Scientist: The target is a bacterial DUF2442 domain-containing protein: MNPRVKAVTPRDDYKLEITFTNGEVGLFDCSDLLSFGVFKEFQDIDYFKQARVENGTVVWPHEQDICPDTLYEDSQKIASPGHAERGSASDGQKARQRR

The starting nanobody, numbered sequentially along its chain, is: QLQLVETGGGLVKPGGSLRLSCVVSGFSVSNYAMAWVRQAPGKELEWVSSISVYRGRTYYEDSVKGRFTISTDNAKNTLYLQMSSLKPEDTAVYYCARHRYGFRRDLELLDHWGQGTQVTVSS

Predicted starting complex, target first:
Amino acid sequence: MNPRVKAVTPRDDYKLEITFTNGEVGLFDCSDLLSFGVFKEFQDIDYFKQARVENGTVVWPHEQDICPDTLYEDSQKIASPGHAERGSASDGQKARQRR
Amino acid sequence: QLQLVETGGGLVKPGGSLRLSCVVSGFSVSNYAMAWVRQAPGKELEWVSSISVYRGRTYYEDSVKGRFTISTDNAKNTLYLQMSSLKPEDTAVYYCARHRYGFRRDLELLDHWGQGTQVTVSS
Repeated sequence: MNPRVKAVTPRDDYKLEITFTNGEVGLFDCSDLLSFGVFKEFQDIDYFKQARVENGTVVWPHEQDICPDTLYEDSQKIASPGHAERGSASDGQKARQRR
Repeated sequence: QLQLVETGGGLVKPGGSLRLSCVVSGFSVSNYAMAWVRQAPGKELEWVSSISVYRGRTYYEDSVKGRFTISTDNAKNTLYLQMSSLKPEDTAVYYCARHRYGFRRDLELLDHWGQGTQVTVSS
């Protein structure tokens, strides 16, 4: 069984930073959804940032949801343990700086 | 390997009932929004019903509201469509499908489909 969503932080770049129940942190990119159906409302970034956790998945006030297995399977997992800000994007910046 | 297998179709008289089943393997029906889609002879695919992950909310195309009920049995990993008061216009191949990203009322983001089961409503 894939882990469920424990916490979510929506970002200004239409990514969701997700902490899963197994302690992994992932980045889920919603930008490809913005042209489809009920997800078009995410184009208002202030609306998108109202994402919340309910029943182990991510939901929005007008009843958009994202399947929890899709959230886990399609997230880019952050290699660093611990905090979401140490995710793959942050680690990529640090790696370039060190070299 | 993801599999969706529909059963329960058949020949039924107008006013009759059928229950379609979709046995799923390779993922949990509790973690994906699921859909029923049908194709009548000579017509395009038509969305029939979906059940969301969020609170298990159910959605129906107008022509089937009050006659069809979508549901899941998580223990059996199975999606159902209970059809009642069947009409000849309900004659179609019925497919179960998985919504990739969550509930939608269109067909564009259904990523896995079953083989279909034939429902024929005829005197």

Colleague: All structures and binding changes here are computed predictions, unconfirmed by measurement.

Scientist: What is the verdict on the binder replacements A33Y+R57I+R104S: tighter, looser, or the same binding?

Colleague: Predicted far tighter, so this becomes the incumbent, the best design so far and the base for the next step. A credible binding pose appears where the start has none. In CDR1, Y33 packs against target D65 and hydrogen-bonds to it. I57 in CDR2 makes no lasting contact, and S104 in CDR3 grazes target G37 and F39. This step cannot show which replacement helps.

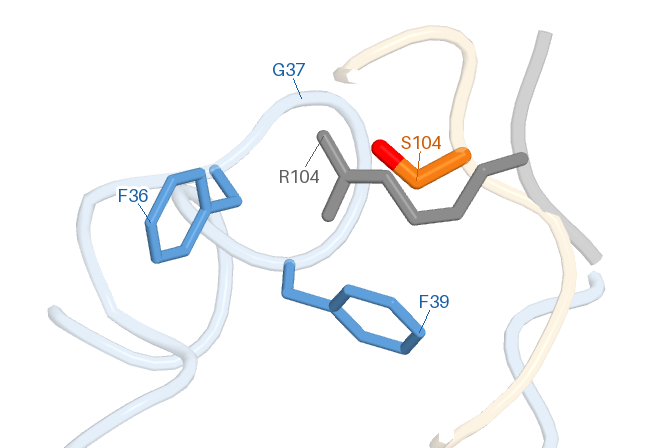
R104S, with the old side chain gray, the new one orange, and target F36, G37 and F39 blue. The close-ups each come from a single predicted structure, whose polar contacts are dashed; some don't hold up in repeat predictions, and the text doesn't count them.

Scientist: With Y32L+Y101E+F103I, would the complex be more or less stable?

Colleague: Predicted far less stable, with no reliable pose. In the incumbent, CDR1's Y32 lies against target C67 and D69 and hydrogen-bonds to E73. In CDR3, Y101 nestles among target F28, L33, F39, I66 and T70, while F103 only brushes target V38 and F39. Glutamate probably suits that largely hydrophobic pocket poorly, though all three replacements may contribute.

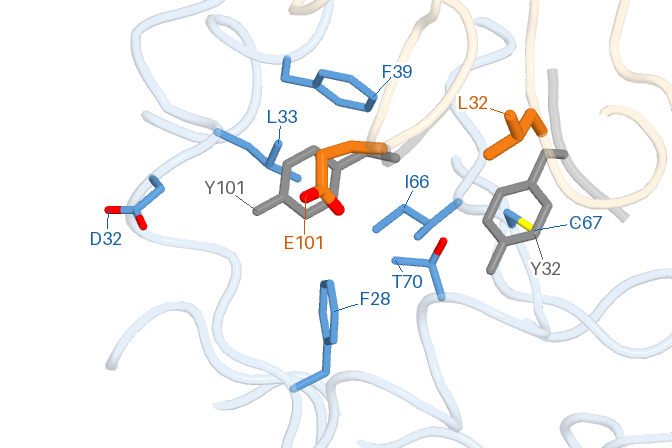
Y101E and Y32L, with target F28, L33, F39, I66, C67 and T70.

Scientist: Does G102V impair binding?

Colleague: Yes, predicted binding is severely impaired, and the binder finds no clear placement. This CDR3 glycine lightly touches target F39, D65, I66 and C67. A branched side chain may not fit there, or the loop may need glycine's backbone freedom.

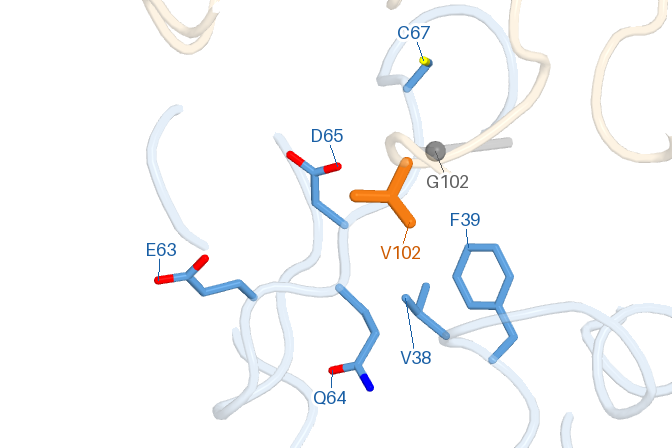
G102V, with target V38, F39, D65 and C67.

Scientist: Does the nanobody bind better with R55V+R100Y+F103R?

Colleague: No, it is predicted to bind far worse, without a dependable pose. Two salt bridges lose their arginines: CDR2's R55 pairs with target D65, and CDR3's R100 with target D74. Removing partners for these acids plausibly hurts, but the new charge at binder position 103 could matter too.

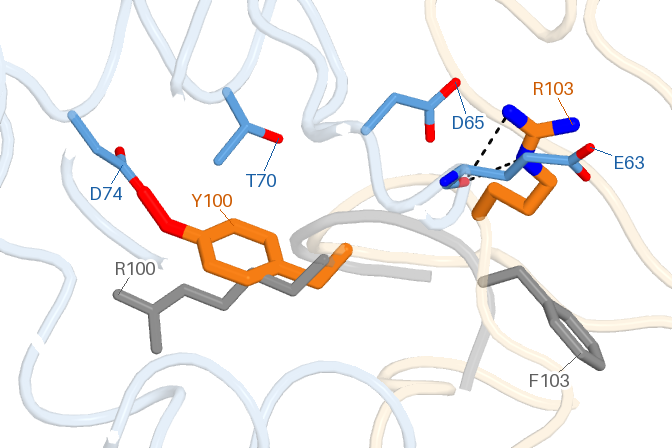
R100Y and F103R, with target E63, D65, T70 and D74.

Scientist: Give me a verdict on Y32H+Y33K+G102D: tighter, looser, or the same?

Colleague: Looser, as modelled. Binder H32 hydrogen-bonds to target D69 instead of E73, and binder K33 gains a salt bridge to target D65. Binder D102 bonds to that aspartate's backbone but brings a like charge close, which may offset the gain. In CDR3, D106 also loses its hydrogen bond to the target G37 backbone, and L109 its packing against target F39.

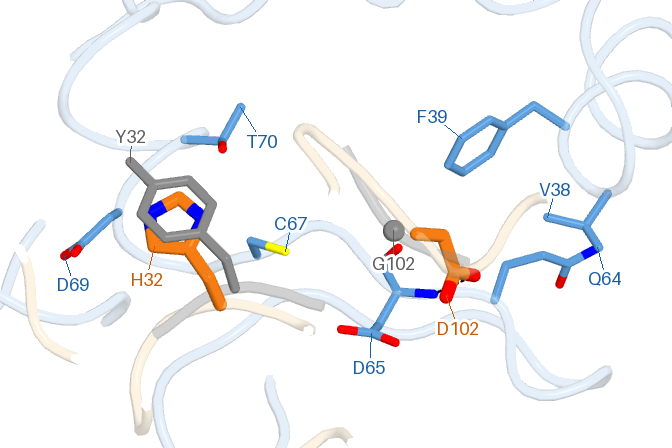
G102D and Y32H, with target V38, F39, D65, C67 and D69.

Scientist: Would Y32R+Y54R+L109G make the complex more or less stable?

Colleague: Much less stable in the prediction, which settles on no pose. CDR2's Y54 normally rests against target T57, D65, C67 and P68, hydrogen-bonding to D65 and the C67 backbone. Binder L109 covers target F36 and F39. Losing the ring and the leucine could strip packing from two patches, though Y32R's share is not separated here.

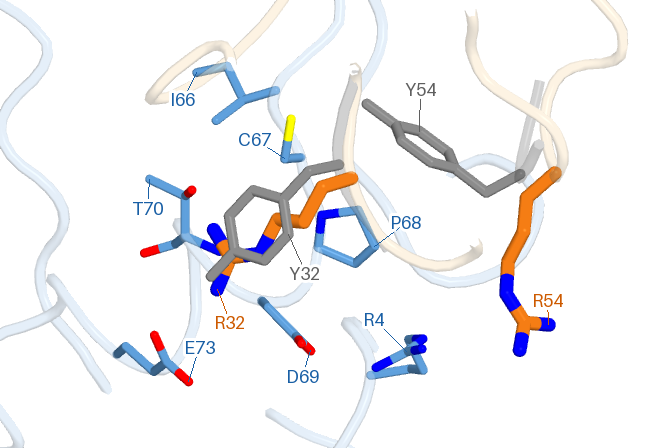
Y32R and Y54R laid onto the earlier design's pose, with target C67, P68, D69, T70 and E73.

Scientist: Does N31K+Y33H+R55K impair binding?

Colleague: Yes, heavily, according to the prediction, and no convincing pose remains. CDR1's N31 hydrogen-bonds to target R4 and D69, so a lysine there might be repelled by that arginine. The other replacements alter two partners of target D65, leaving the cause unresolved.

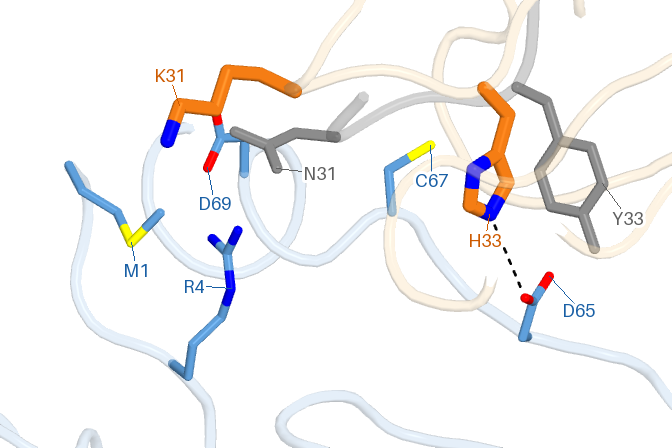
N31K and Y33H, with target R4, D65, C67 and D69.

Scientist: Is binding better with Y32R+Y101F+G102S?

Colleague: No, predicted binding is worse. Binder R32 gains a salt bridge to target E73, and binder S102 hydrogen-bonds to the target D65 backbone. But F101, while keeping its backbone bond to target C67, no longer packs against F39 or I66. Binder Y54 and L109 also lose packing against target D65 and F39, respectively. A poorer CDR3 fit may outweigh the new bonds.

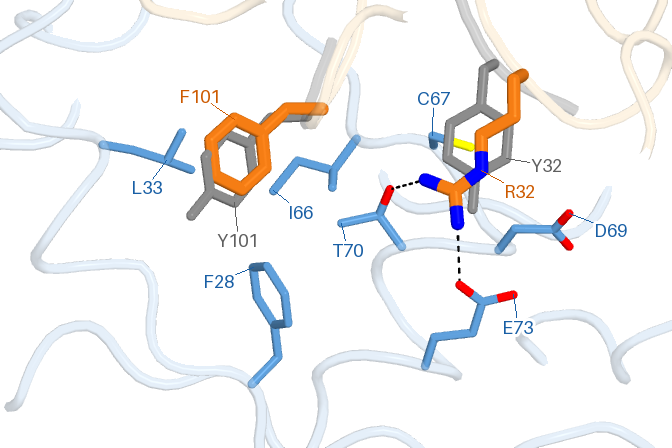
Y101F and Y32R, with target F28, L33, I66, C67, T70 and E73.

Scientist: And S52N: tighter, looser, or the same?

Colleague: Predicted looser. S52 in CDR2 has no persistent target contact. Asparagine just reaches target D65, while binder Y54 loses its packing there, so the larger side chain may disturb its neighbour.

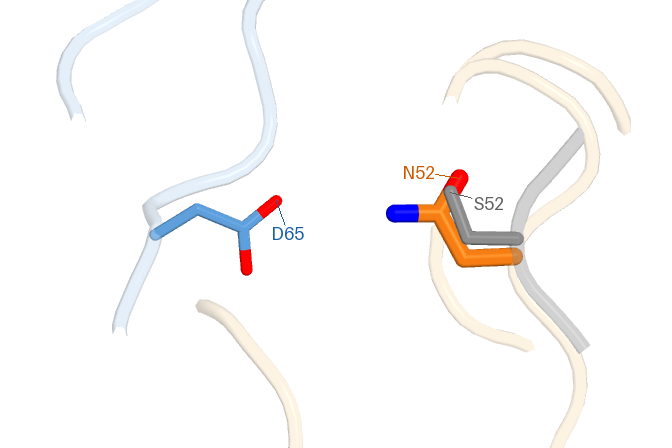
S52N, with target D65.

Scientist: If R55Y goes into the binder, is the complex more or less stable?

Colleague: About equally stable as computed, so the incumbent stays. Tyrosine gives up the salt bridge to target D65, but packs against target T57 and D65 and hydrogen-bonds to T57, the I66 backbone and, through its own backbone, R98. Binder Y54 loses its hold on target D65 and its packing against C67, yet gains a bond to the target N55 backbone, while binder Y33 picks up target C67. The trades appear to cancel.

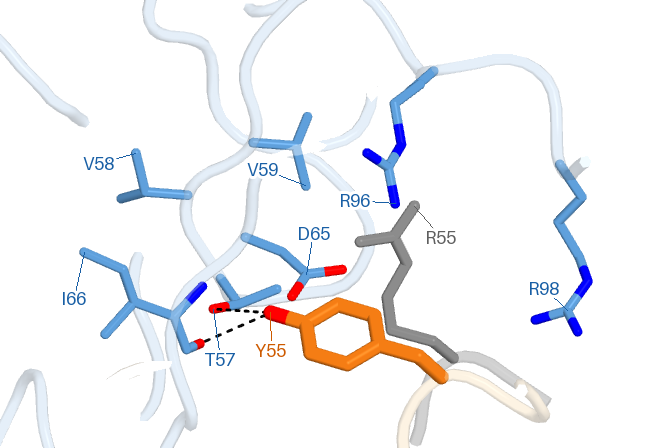
R55Y, with target T57, D65, I66 and R98.

Scientist: Does Y101D impair binding?

Colleague: Yes, the predicted loss is large, leaving no trustworthy pose. Aspartate is short and charged, so it probably can neither fill the pocket lined by target F28, L33, F39 and I66 nor tolerate burial there.

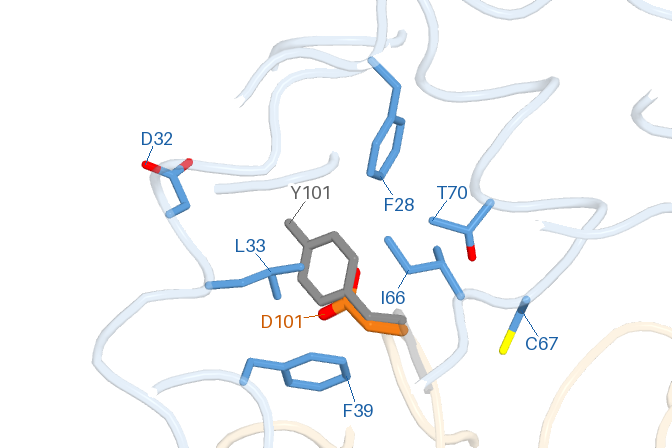
Y101D, with target F28, L33, F39, I66 and T70.

Scientist: Does the nanobody bind better with N31Q+D106I+E108M?

Colleague: No, far worse in the model. Binder Q31 still touches target D69 but loses the hydrogen bonds to R4 and D69. In CDR3, I106 and M108 both keep contact with target F36, but isoleucine cannot make aspartate's bond to the target G37 backbone. Since packing survives, the missing hydrogen bonds are a plausible cause, with no single replacement isolated.

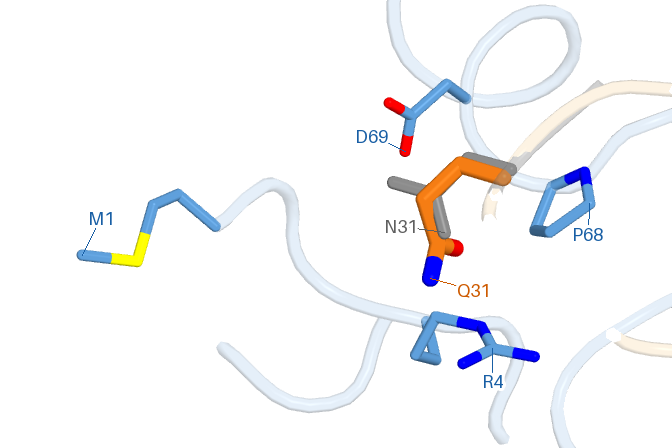
N31Q, with target M1, R4, P68 and D69.

Scientist: Your verdict on Y54R+Y101F+L109G: tighter, looser, or the same?

Colleague: Predicted far looser, with no well-defined pose. Y54R and L109G again remove the ring beside target P68 and the leucine over target F36 and F39. Both variants with this pair fare very badly, which casts suspicion on it, though Y101F may add to the damage.

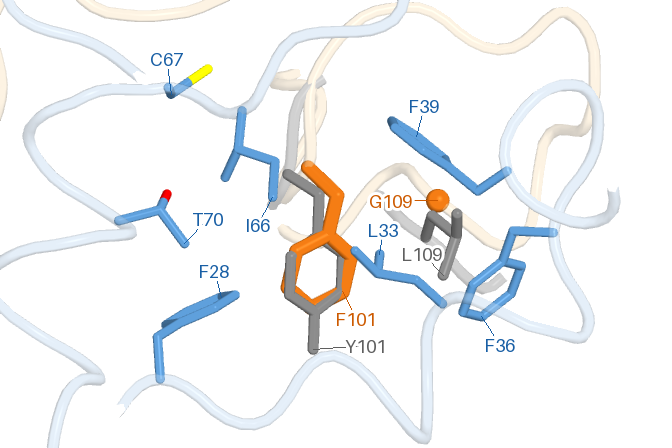
Y101F and L109G, with target F28, L33, F36, F39 and I66.

Scientist: Would Y32R alone make the complex more or less stable?

Colleague: More stable by prediction, and it becomes the incumbent. Arginine keeps tyrosine's packing against target C67 and D69, adds packing and a hydrogen bond to T70, and turns the E73 hydrogen bond into a salt bridge. A long cation seems to suit this acidic patch, even though binder Y54 loses packing against target D65. The earlier losses with Y32R therefore probably arise from its companions.

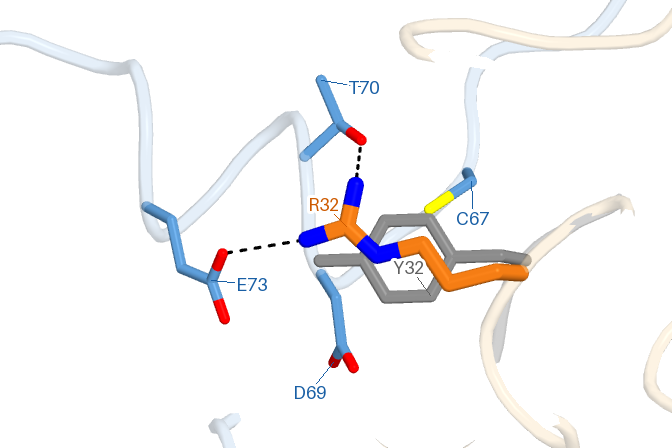
Y32R, with target C67, D69, T70 and E73.

Scientist: Does Y33A impair binding?

Colleague: No, it improves predicted binding, and this return to the starting residue joins the incumbent. Alanine gives up tyrosine's hydrogen bond and packing with target D65, and binder R32 loses packing against target T70. In exchange, binder Y54 gains packing against target T57 and D65, and binder G102 forms a backbone-to-backbone hydrogen bond with D65. The small side chain may let the surrounding loops settle closer.

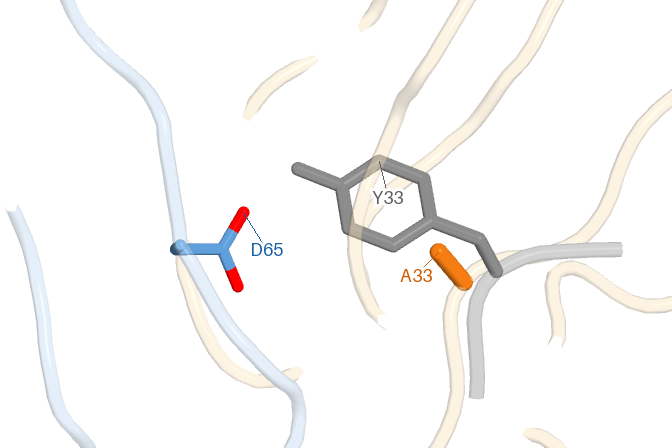
Y33A, with target D65.

Scientist: Is binding better with Y101R?

Colleague: No, it is expected to be far worse, and no reliable pose emerges. Like aspartate, arginine offers a charge to the hydrophobic pocket around target F28 and L33, suggesting that neither sign is welcome.

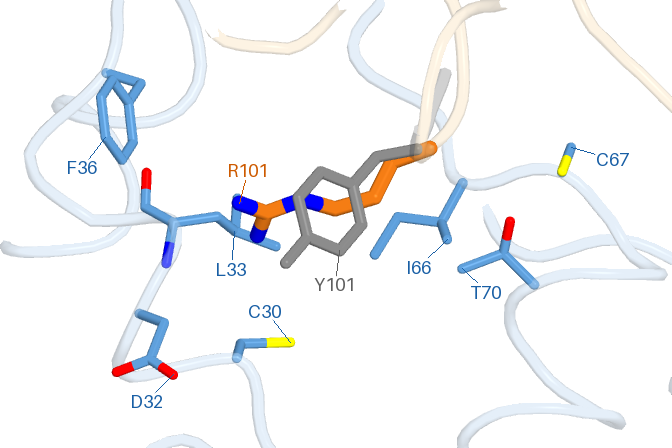
Y101R laid onto the earlier design's pose, with target L33, F36, I66, C67 and T70.

Scientist: Which design ranks best overall?

Colleague: The one carrying Y32R+R57I+R104S, predicted to bind far better than the start through a confidently modelled interface: QLQLVETGGGLVKPGGSLRLSCVVSGFSVSNRAMAWVRQAPGKELEWVSSISVYRGITYYEDSVKGRFTISTDNAKNTLYLQMSSLKPEDTAVYYCARHRYGFSRDLELLDHWGQGTQVTVSS

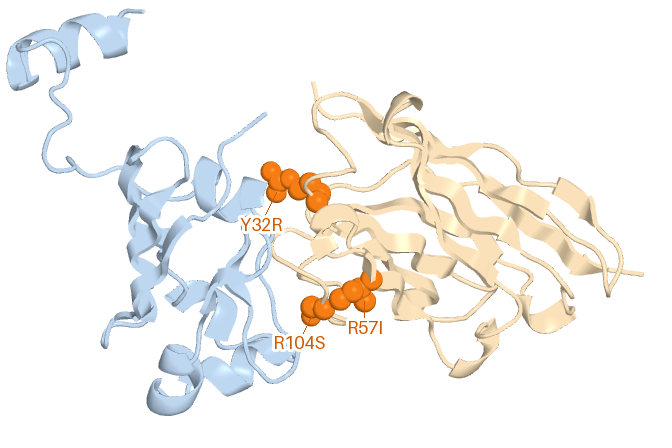
The whole final complex, with the target pale blue, the binder pale orange, and side chains that differ from the start as orange spheres.

Scientist: What does this target want from a binder?

Colleague: The predictions favor a hydrophobic anchor supported by polar partners. In CDR3, that means Y101 in the pocket of target F28, L33, F39 and I66, G102 against the target D65 backbone, and L109 over target F36 and F39, with binder D106 and E108 also touching F36. In CDR2, Y54 supplies both packing and hydrogen bonds.

Arginines suit the target's acids: binder R32 meets target E73, binder R100 meets target D74, and binder R55 meets target E54 and D65, although tyrosine at 55 does about as well. Binder N31 hydrogen-bonds to target R4. Support for binder positions 31, 54, 100, 106, 108 and 109 rests only on contacts and combined replacements. I57 and S104 are favored as a pair, for reasons their sparse contacts do not explain.

The predictions disfavor charge at binder position 101 and extra bulk near target D65, preferring alanine to tyrosine at 33, serine to asparagine at 52, and glycine at 102.